Student: How does a binder cover a site where greasy helix surfaces lie beside polar, charged loops? The target is the PRD domain of Escherichia coli stationary phase-inducible protein CsiE, and the binder is a nanobody.

Target sequence: QRDRQLRQSIKRLVNHFRELGNVRFYDEQGLCDQLYTHLAQALNRSLFAIGIDNTLPEEFARLYPRLVRTTRAALAGFESEYGVHLSDEESGLVAVIFGAWLMQENDL

Starting nanobody: EVQLVESGGGVVQPGGSLRLSCAASGFVFEFFTMHWVRQAPGKGPEWVSSIRGFTGTTLYADSVKGRFTISRDNSKNTLYLQMNSLRPEDTALYYCARTLRRARSPSNILRFLDYSSQGTLVTVSS

The two are predicted to dock like this:
Amino acid sequence: QRDRQLRQSIKRLVNHFRELGNVRFYDEQGLCDQLYTHLAQALNRSLFAIGIDNTLPEEFARLYPRLVRTTRAALAGFESEYGVHLSDEESGLVAVIFGAWLMQENDL
Amino acid sequence: EVQLVESGGGVVQPGGSLRLSCAASGFVFEFFTMHWVRQAPGKGPEWVSSIRGFTGTTLYADSVKGRFTISRDNSKNTLYLQMNSLRPEDTALYYCARTLRRARSPSNILRFLDYSSQGTLVTVSS
Repeated sequence: QRDRQLRQSIKRLVNHFRELGNVRFYDEQGLCDQLYTHLAQALNRSLFAIGIDNTLPEEFARLYPRLVRTTRAALAGFESEYGVHLSDEESGLVAVIFGAWLMQENDL
Repeated sequence: EVQLVESGGGVVQPGGSLRLSCAASGFVFEFFTMHWVRQAPGKGPEWVSSIRGFTGTTLYADSVKGRFTISRDNSKNTLYLQMNSLRPEDTALYYCARTLRRARSPSNILRFLDYSSQGTLVTVSS
């Protein structure tokens, strides 16, 4: 089923990010759920060449360049599985999700 | 191969200052909250200070507030501790450490560290 495939692809994406960053996520299922919600729509936009207007990735990359680079590297397998290349705007939103979860993991 | 290598310890008179450094490698430094921990002779480890990777938010033990400043340079993968107004009771082995996962309170920080440096001795005596 397509839904089961996407969830497994997102688990592989999260695993790749964990390896690249040498990080751990306390609530990995919650992260996967948020990524599923976002990436299902991002794939649809990419397949129909629908762009989004988002300046956040440029400013975010200046503030957190390693997070953005790590996210783009982690996405390479996901992109290959679906035959797409997510725009900087779309991959930047994925970086925001990973960043938000990393910040929650570091809160006291 | 996570590595944390500290430097900057030494002998200083009361009221003096020292700056400790901790060089990190083997992980994406900016993703992690980093800590300074000290262990005085004959005592257990005591958490000193923490700094978040993304926000740079700092936290200090009451015993060092106003005298110590933690900072980091993510571009150099380096953690710092500026220690001013040093007292004899600050004498300890100081080491840096990385978060295994977040602690729910400062009193639990020591339980959730996964890597630490070997330590650098700070001696405060007249």

Tutor: It has to bury nonpolar surface while finding partners for the polar groups it takes out of water. Every structure and effect on binding here is a computational prediction, not a measurement. Numbering runs sequentially along each chain, without an antibody scheme.

At the start, binder F31 lies against target F17, G21, V23, L67, T70 and L102, and binder F54 against target Y64, L102 and M103. Binder R52 forms a salt bridge with target D107.

Student: How does T33N in the binder affect the favourability of binding?

Tutor: It is predicted to go up. Threonine only grazes target N106, at the end of a helix, whereas asparagine rests against it and forms a hydrogen bond, probably because its amide reaches farther. This design becomes the reference, the best so far, on which further substitutions are made.

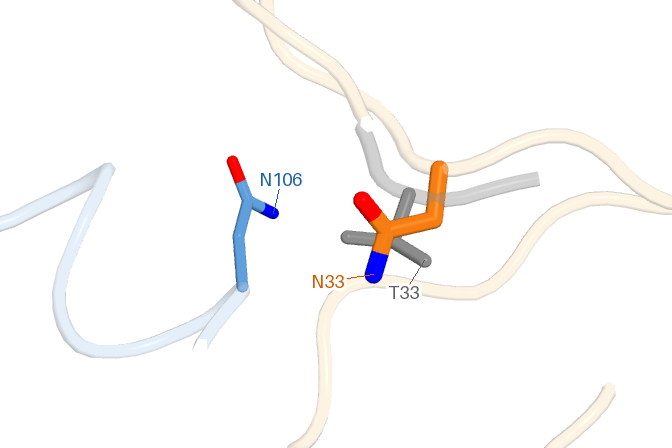
T33N beside target N106, with the old side chain gray, the new one orange and target residues blue. Here and below, any dashes link polar atoms that lie close in one sampled model; only those that persist from model to model count as bonds in the text.

Student: Does V28L favour or disfavour binding?

Tutor: It strongly disfavours predicted binding. Valine sits against target G21, and their backbones share a hydrogen bond. With leucine, the nanobody has no reliable placement, so crowding by the longer side chain is only a guess. V28 stays.

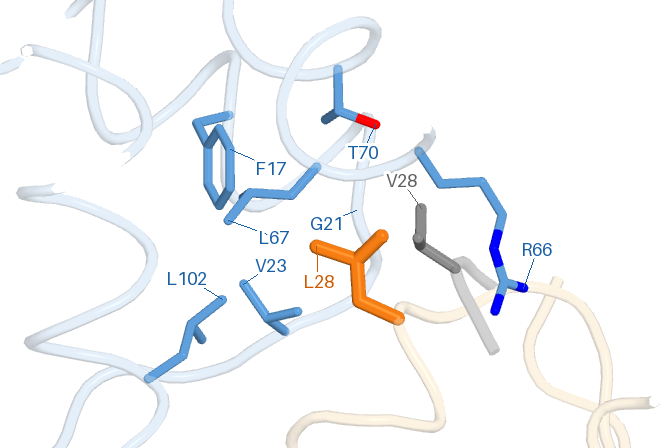
V28L with target F17, G21, V23, R66, L67, T70 and L102.

Student: After G53L, does binding go down?

Tutor: No, it is predicted to go up. Glycine scarcely meets target N106, while leucine lies across target L102 and M103. Covering that nonpolar helix surface plausibly explains the gain, and neighbouring binder F54 also picks up target G99. The reference now carries T33N/G53L.

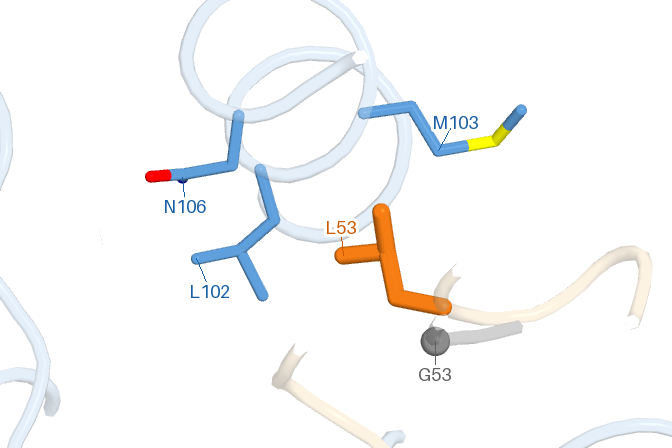
G53L with target L102, M103 and N106.

Student: Can you tell me whether F27Y improves or worsens binding?

Tutor: It worsens it in the model. Either ring rests on target loop residue N22, and the added hydroxyl finds no evident partner. Elsewhere, binder L53 loses target M103 and binder N77 loses its hydrogen bond to target R66, but other contacts form, so the cause is unclear. F27 stays.

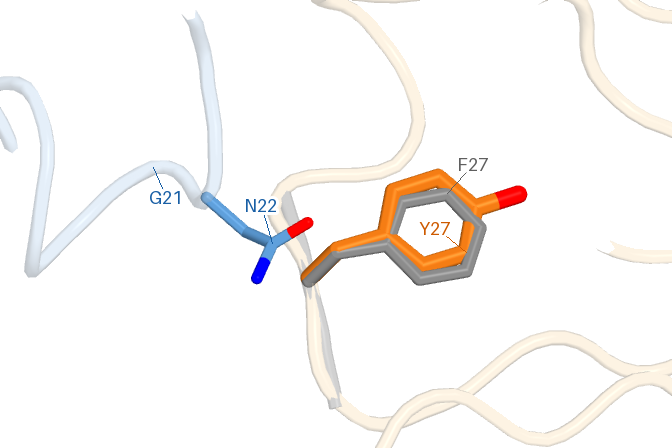
F27Y with target G21 and N22.

Student: What happens to the favourability of binding with L100K?

Tutor: It is computed to fall. Leucine brushes target R24, Y26 and N106, whereas lysine brushes only R24. Bringing a positive charge near that arginine, with no new bond in return, may be the cost. The reference is unchanged.

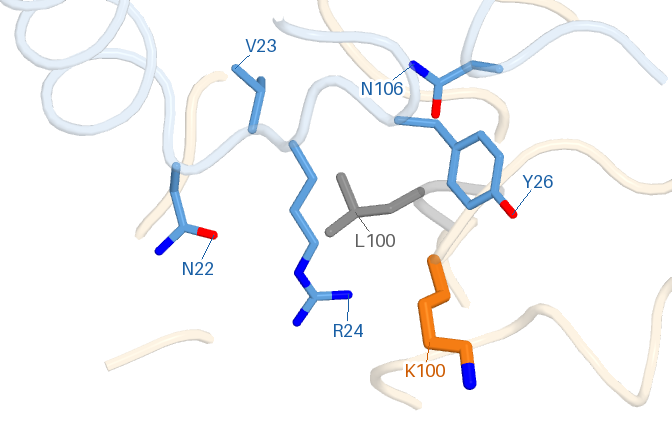
L100K with target N22, V23, R24, Y26 and N106.

Student: Is binding favoured or disfavoured by H35L?

Tutor: Disfavoured, according to the prediction. Histidine lightly touches the target's terminal L108, and leucine makes no lasting contact with the target. Binder L59 also loses its contact with L108. So slight a direct contact explains little; H35 may instead support the surrounding nanobody structure. It is kept.

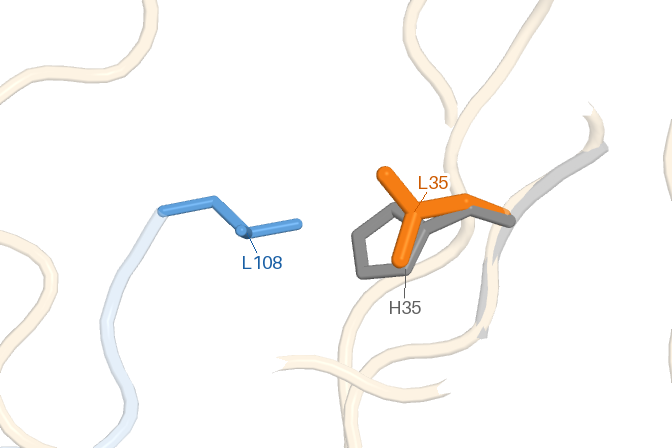
H35L with target L108.

Student: Does binding drop after V28I?

Tutor: Yes, predicted binding drops. Isoleucine keeps valine's contact with target G21 and also reaches target R66 and T70. However, binder F27 and R98 both lose hold of target N22. The extra bulk may shift the nanobody off that loop, which would fit the leucine result too. Valine remains.

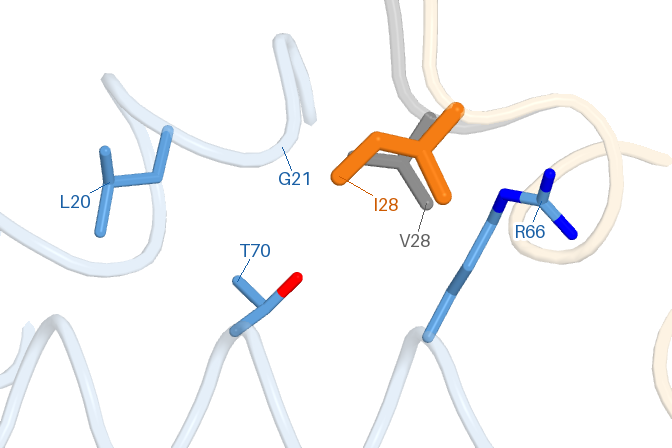
V28I with target L20, G21, R66 and T70.

Student: Does F32H improve or worsen binding?

Tutor: Neither; it looks neutral in the model. Histidine preserves phenylalanine's packing against target V23 and adds hydrogen bonds to the backbone of target G21 and N22. Meanwhile, binder E30 and N33 lose bonds to the target backbone, so gains and losses may cancel. The reference keeps F32.

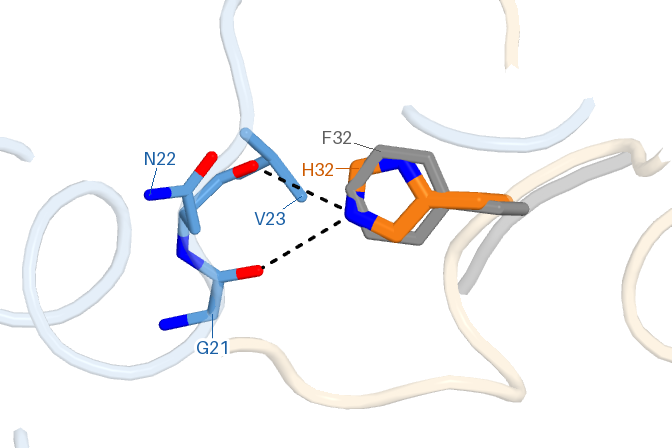
F32H with target G21, N22 and V23.

Student: How is the favourability of binding affected by A103H?

Tutor: It is predicted to be about the same. Alanine hardly reaches target D107. Histidine hydrogen-bonds to the backbone of target Q104, and its own backbone pairs with that of target E105. Binder E30, though, loses its bonds to target R66 and L67, perhaps offsetting this. The substitution is not carried forward.

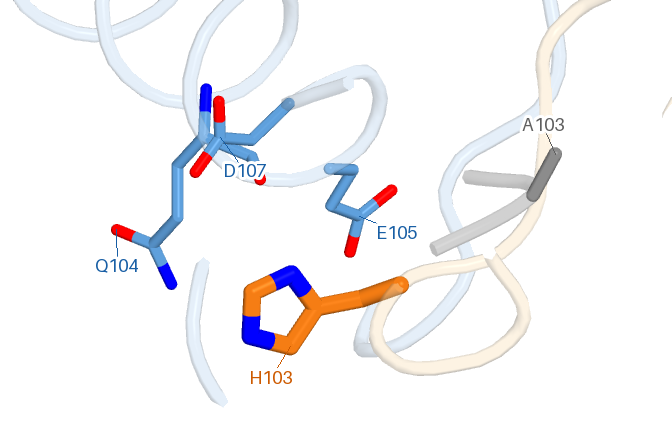
A103H with target Q104, E105 and D107, the old binder laid onto the new pose.

Student: Comment on whether N33A favours or disfavours binding.

Tutor: It disfavours modelled binding. In the reference, asparagine bonds to the backbone of target N106 and touches target L108. Alanine contacts target D107 and L108, but can bond to N106 only through its own backbone. Together with the threonine comparison, this suggests that the amide is useful. N33 stays.

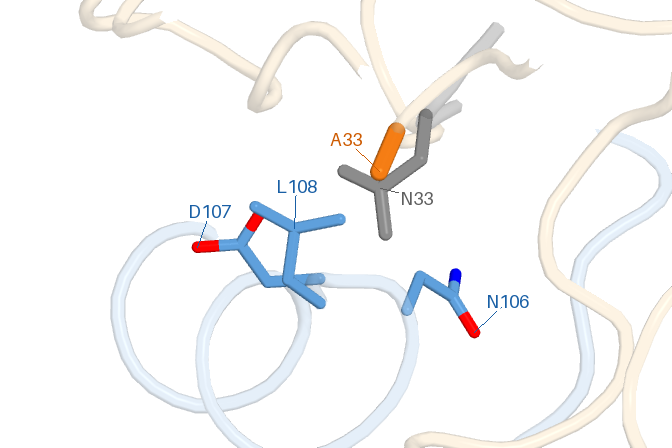
N33A with target N106, D107 and L108.

Student: With L53I, does binding weaken?

Tutor: Yes, it is expected to weaken. Both isomers touch target L102 and M103, and isoleucine adds target N106. Yet binder E30 loses its bonds to the backbone of target R66 and L67, and binder N33 leaves target L108. Branching next to the backbone may alter how the loop sits. Leucine is retained.

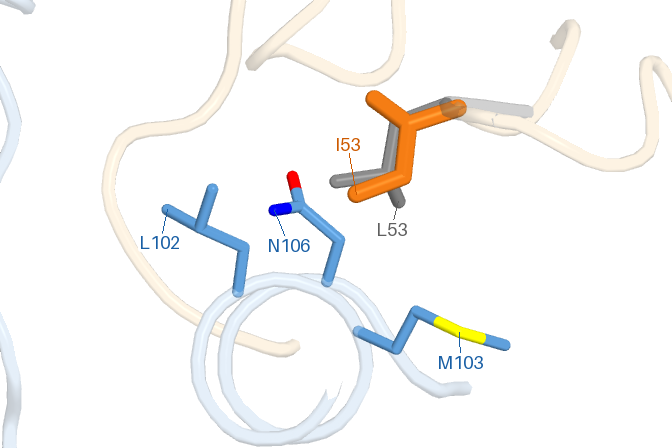
L53I with target L102, M103 and N106.

Student: Is binding better or worse with L53W?

Tutor: Far worse, by prediction. Leucine fits against target L102 and M103, but tryptophan yields no dependable arrangement of the complex from which to read contacts. Its double ring may simply be too large for the space. L53 stays.

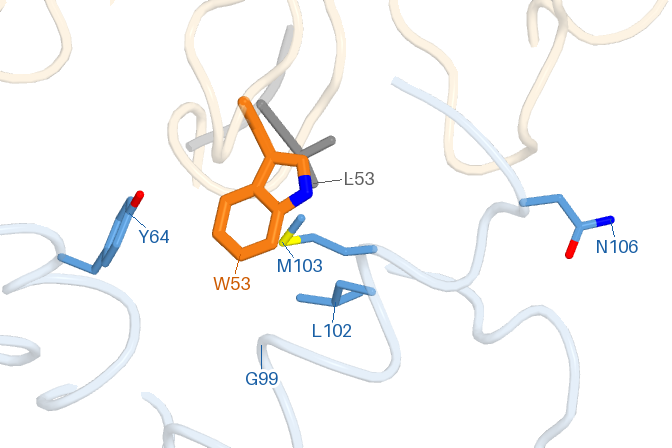
L53W with target Y64, G99, L102, M103 and N106.

Student: What does L100H do to the favourability of binding?

Tutor: It raises it in the model. Where leucine merely skims the target loop, histidine packs against target R24 and hydrogen-bonds to both R24 and Y26, with a further bond from its backbone to Y26. A compact, mostly uncharged polar ring seems to suit these partners as lysine does not. The reference becomes T33N/G53L/L100H.

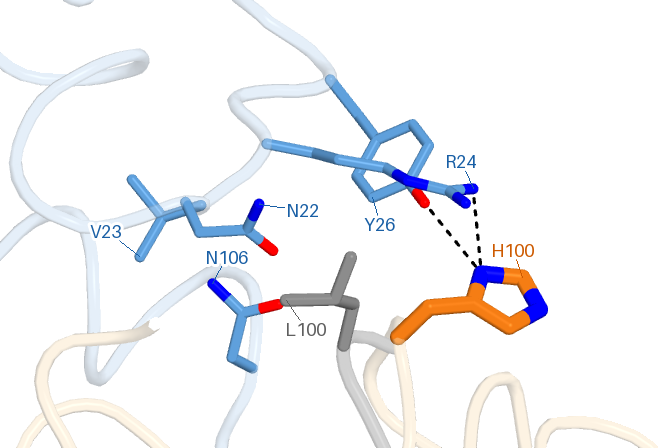
L100H with target N22, V23, R24, Y26 and N106.

Student: Does F32Q work for or against binding?

Tutor: Against it, the prediction says. Glutamine gains a hydrogen bond to the backbone of target N22 but gives up phenylalanine's contact with target V23. Since histidine keeps that contact and is tolerated, a ring against V23 appears to matter. F32 remains.

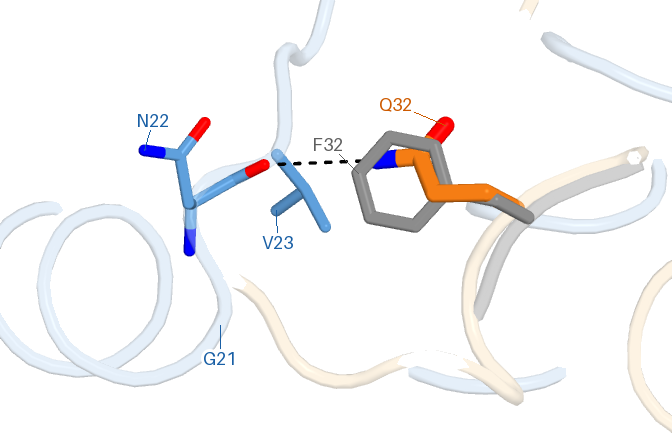
F32Q with target G21, N22 and V23.

Student: After H100I, does binding go down?

Tutor: Yes, though the predicted fall is slight. Isoleucine loses histidine's bonds to target R24 and Y26 and only grazes target N106. Binder R101 gains a hydrogen bond to target Y26, which may soften the loss. Histidine stays.

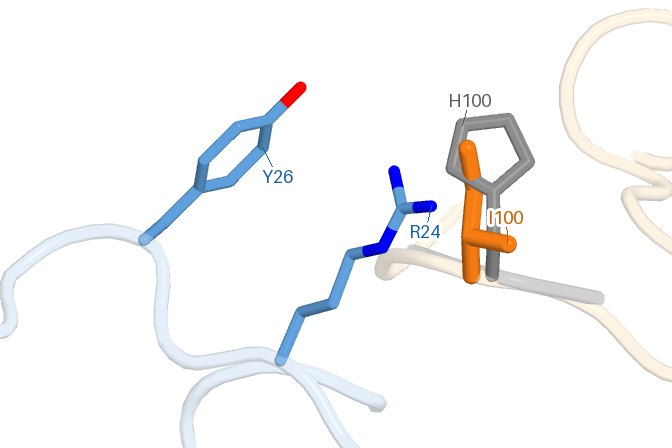
H100I with target R24 and Y26.

Student: Can you tell me whether R102H helps or harms binding?

Tutor: Neither; the computed effect is about neutral. Histidine loses arginine's bond to the backbone of target Q104, but keeps the backbone pairing with target E105 and the packing against target N106 and D107. Those shared contacts may matter more than the charge. The reference keeps R102.

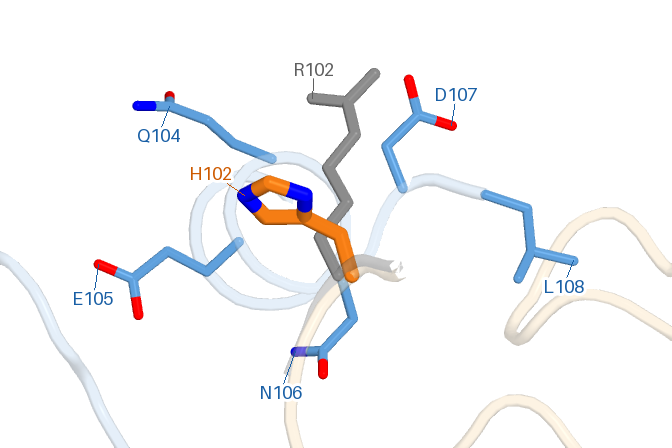
R102H with target Q104, E105, N106, D107 and L108.

Student: How does L53Q change the favourability of binding?

Tutor: Hardly at all in the prediction. Glutamine keeps leucine's contact with target M103 but loses target L102. Like leucine, it is medium-sized and unbranched at its first side-chain carbon, so shape may count for more here than greasiness. Leucine remains in the reference.

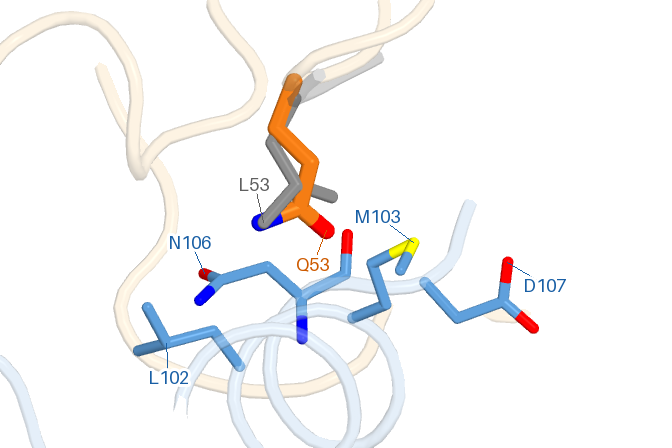
L53Q with target L102, M103, N106 and D107.

Student: Does F54V favour or disfavour binding?

Tutor: It is predicted to disfavour it greatly. Phenylalanine spans target Y64, L67, G99, L102 and M103, while valine reaches only Y64 and M103. Binder H100 also loses its grip on target R24. The smaller side chain probably leaves a nonpolar hollow between the helices unfilled. F54 stays.

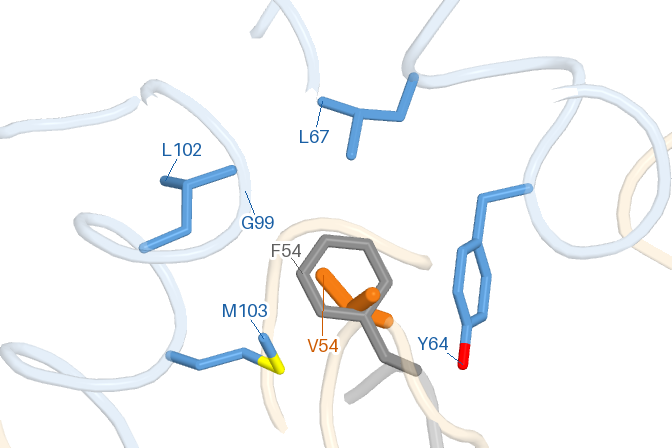
F54V with target Y64, L67, G99, L102 and M103.

Student: Which design is best overall?

Tutor: T33N/G53L/L100H. Its predicted binding is far better than that of the starting nanobody, although confidence in the modelled interface is moderate.

Its sequence is: EVQLVESGGGVVQPGGSLRLSCAASGFVFEFFNMHWVRQAPGKGPEWVSSIRLFTGTTLYADSVKGRFTISRDNSKNTLYLQMNSLRPEDTALYYCARTHRRARSPSNILRFLDYSSQGTLVTVSS

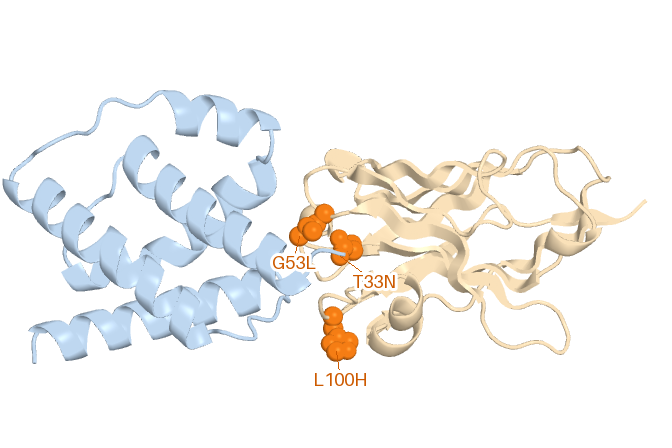
The whole final complex, with the target pale blue, the binder pale orange and the side chains of T33N/G53L/L100H as orange spheres.

Student: What does this target want from a binder?

Tutor: The predictions favour an aromatic core with well-placed polar groups around it. Binder F31 and F54 cover the nonpolar helix surfaces, though only F54 is tested by substitution. Beside them, position 53 suits a medium side chain such as leucine or glutamine against target M103.

Around that core, they favour asparagine at binder 33 for target N106, histidine at binder 100 for target R24 and Y26, a ring at binder 32 against target V23, and valine at binder 28 against target G21. Binder positions 102 and 103 accept histidine without clear gain.

In the binder, they argue against enlarging V28, shrinking F54, placing isoleucine or tryptophan at 53 or lysine at 100, and making F27Y or H35L. Extra contacts at one position are not enough, since several designs gain them while losing others across the interface and are predicted to bind no better.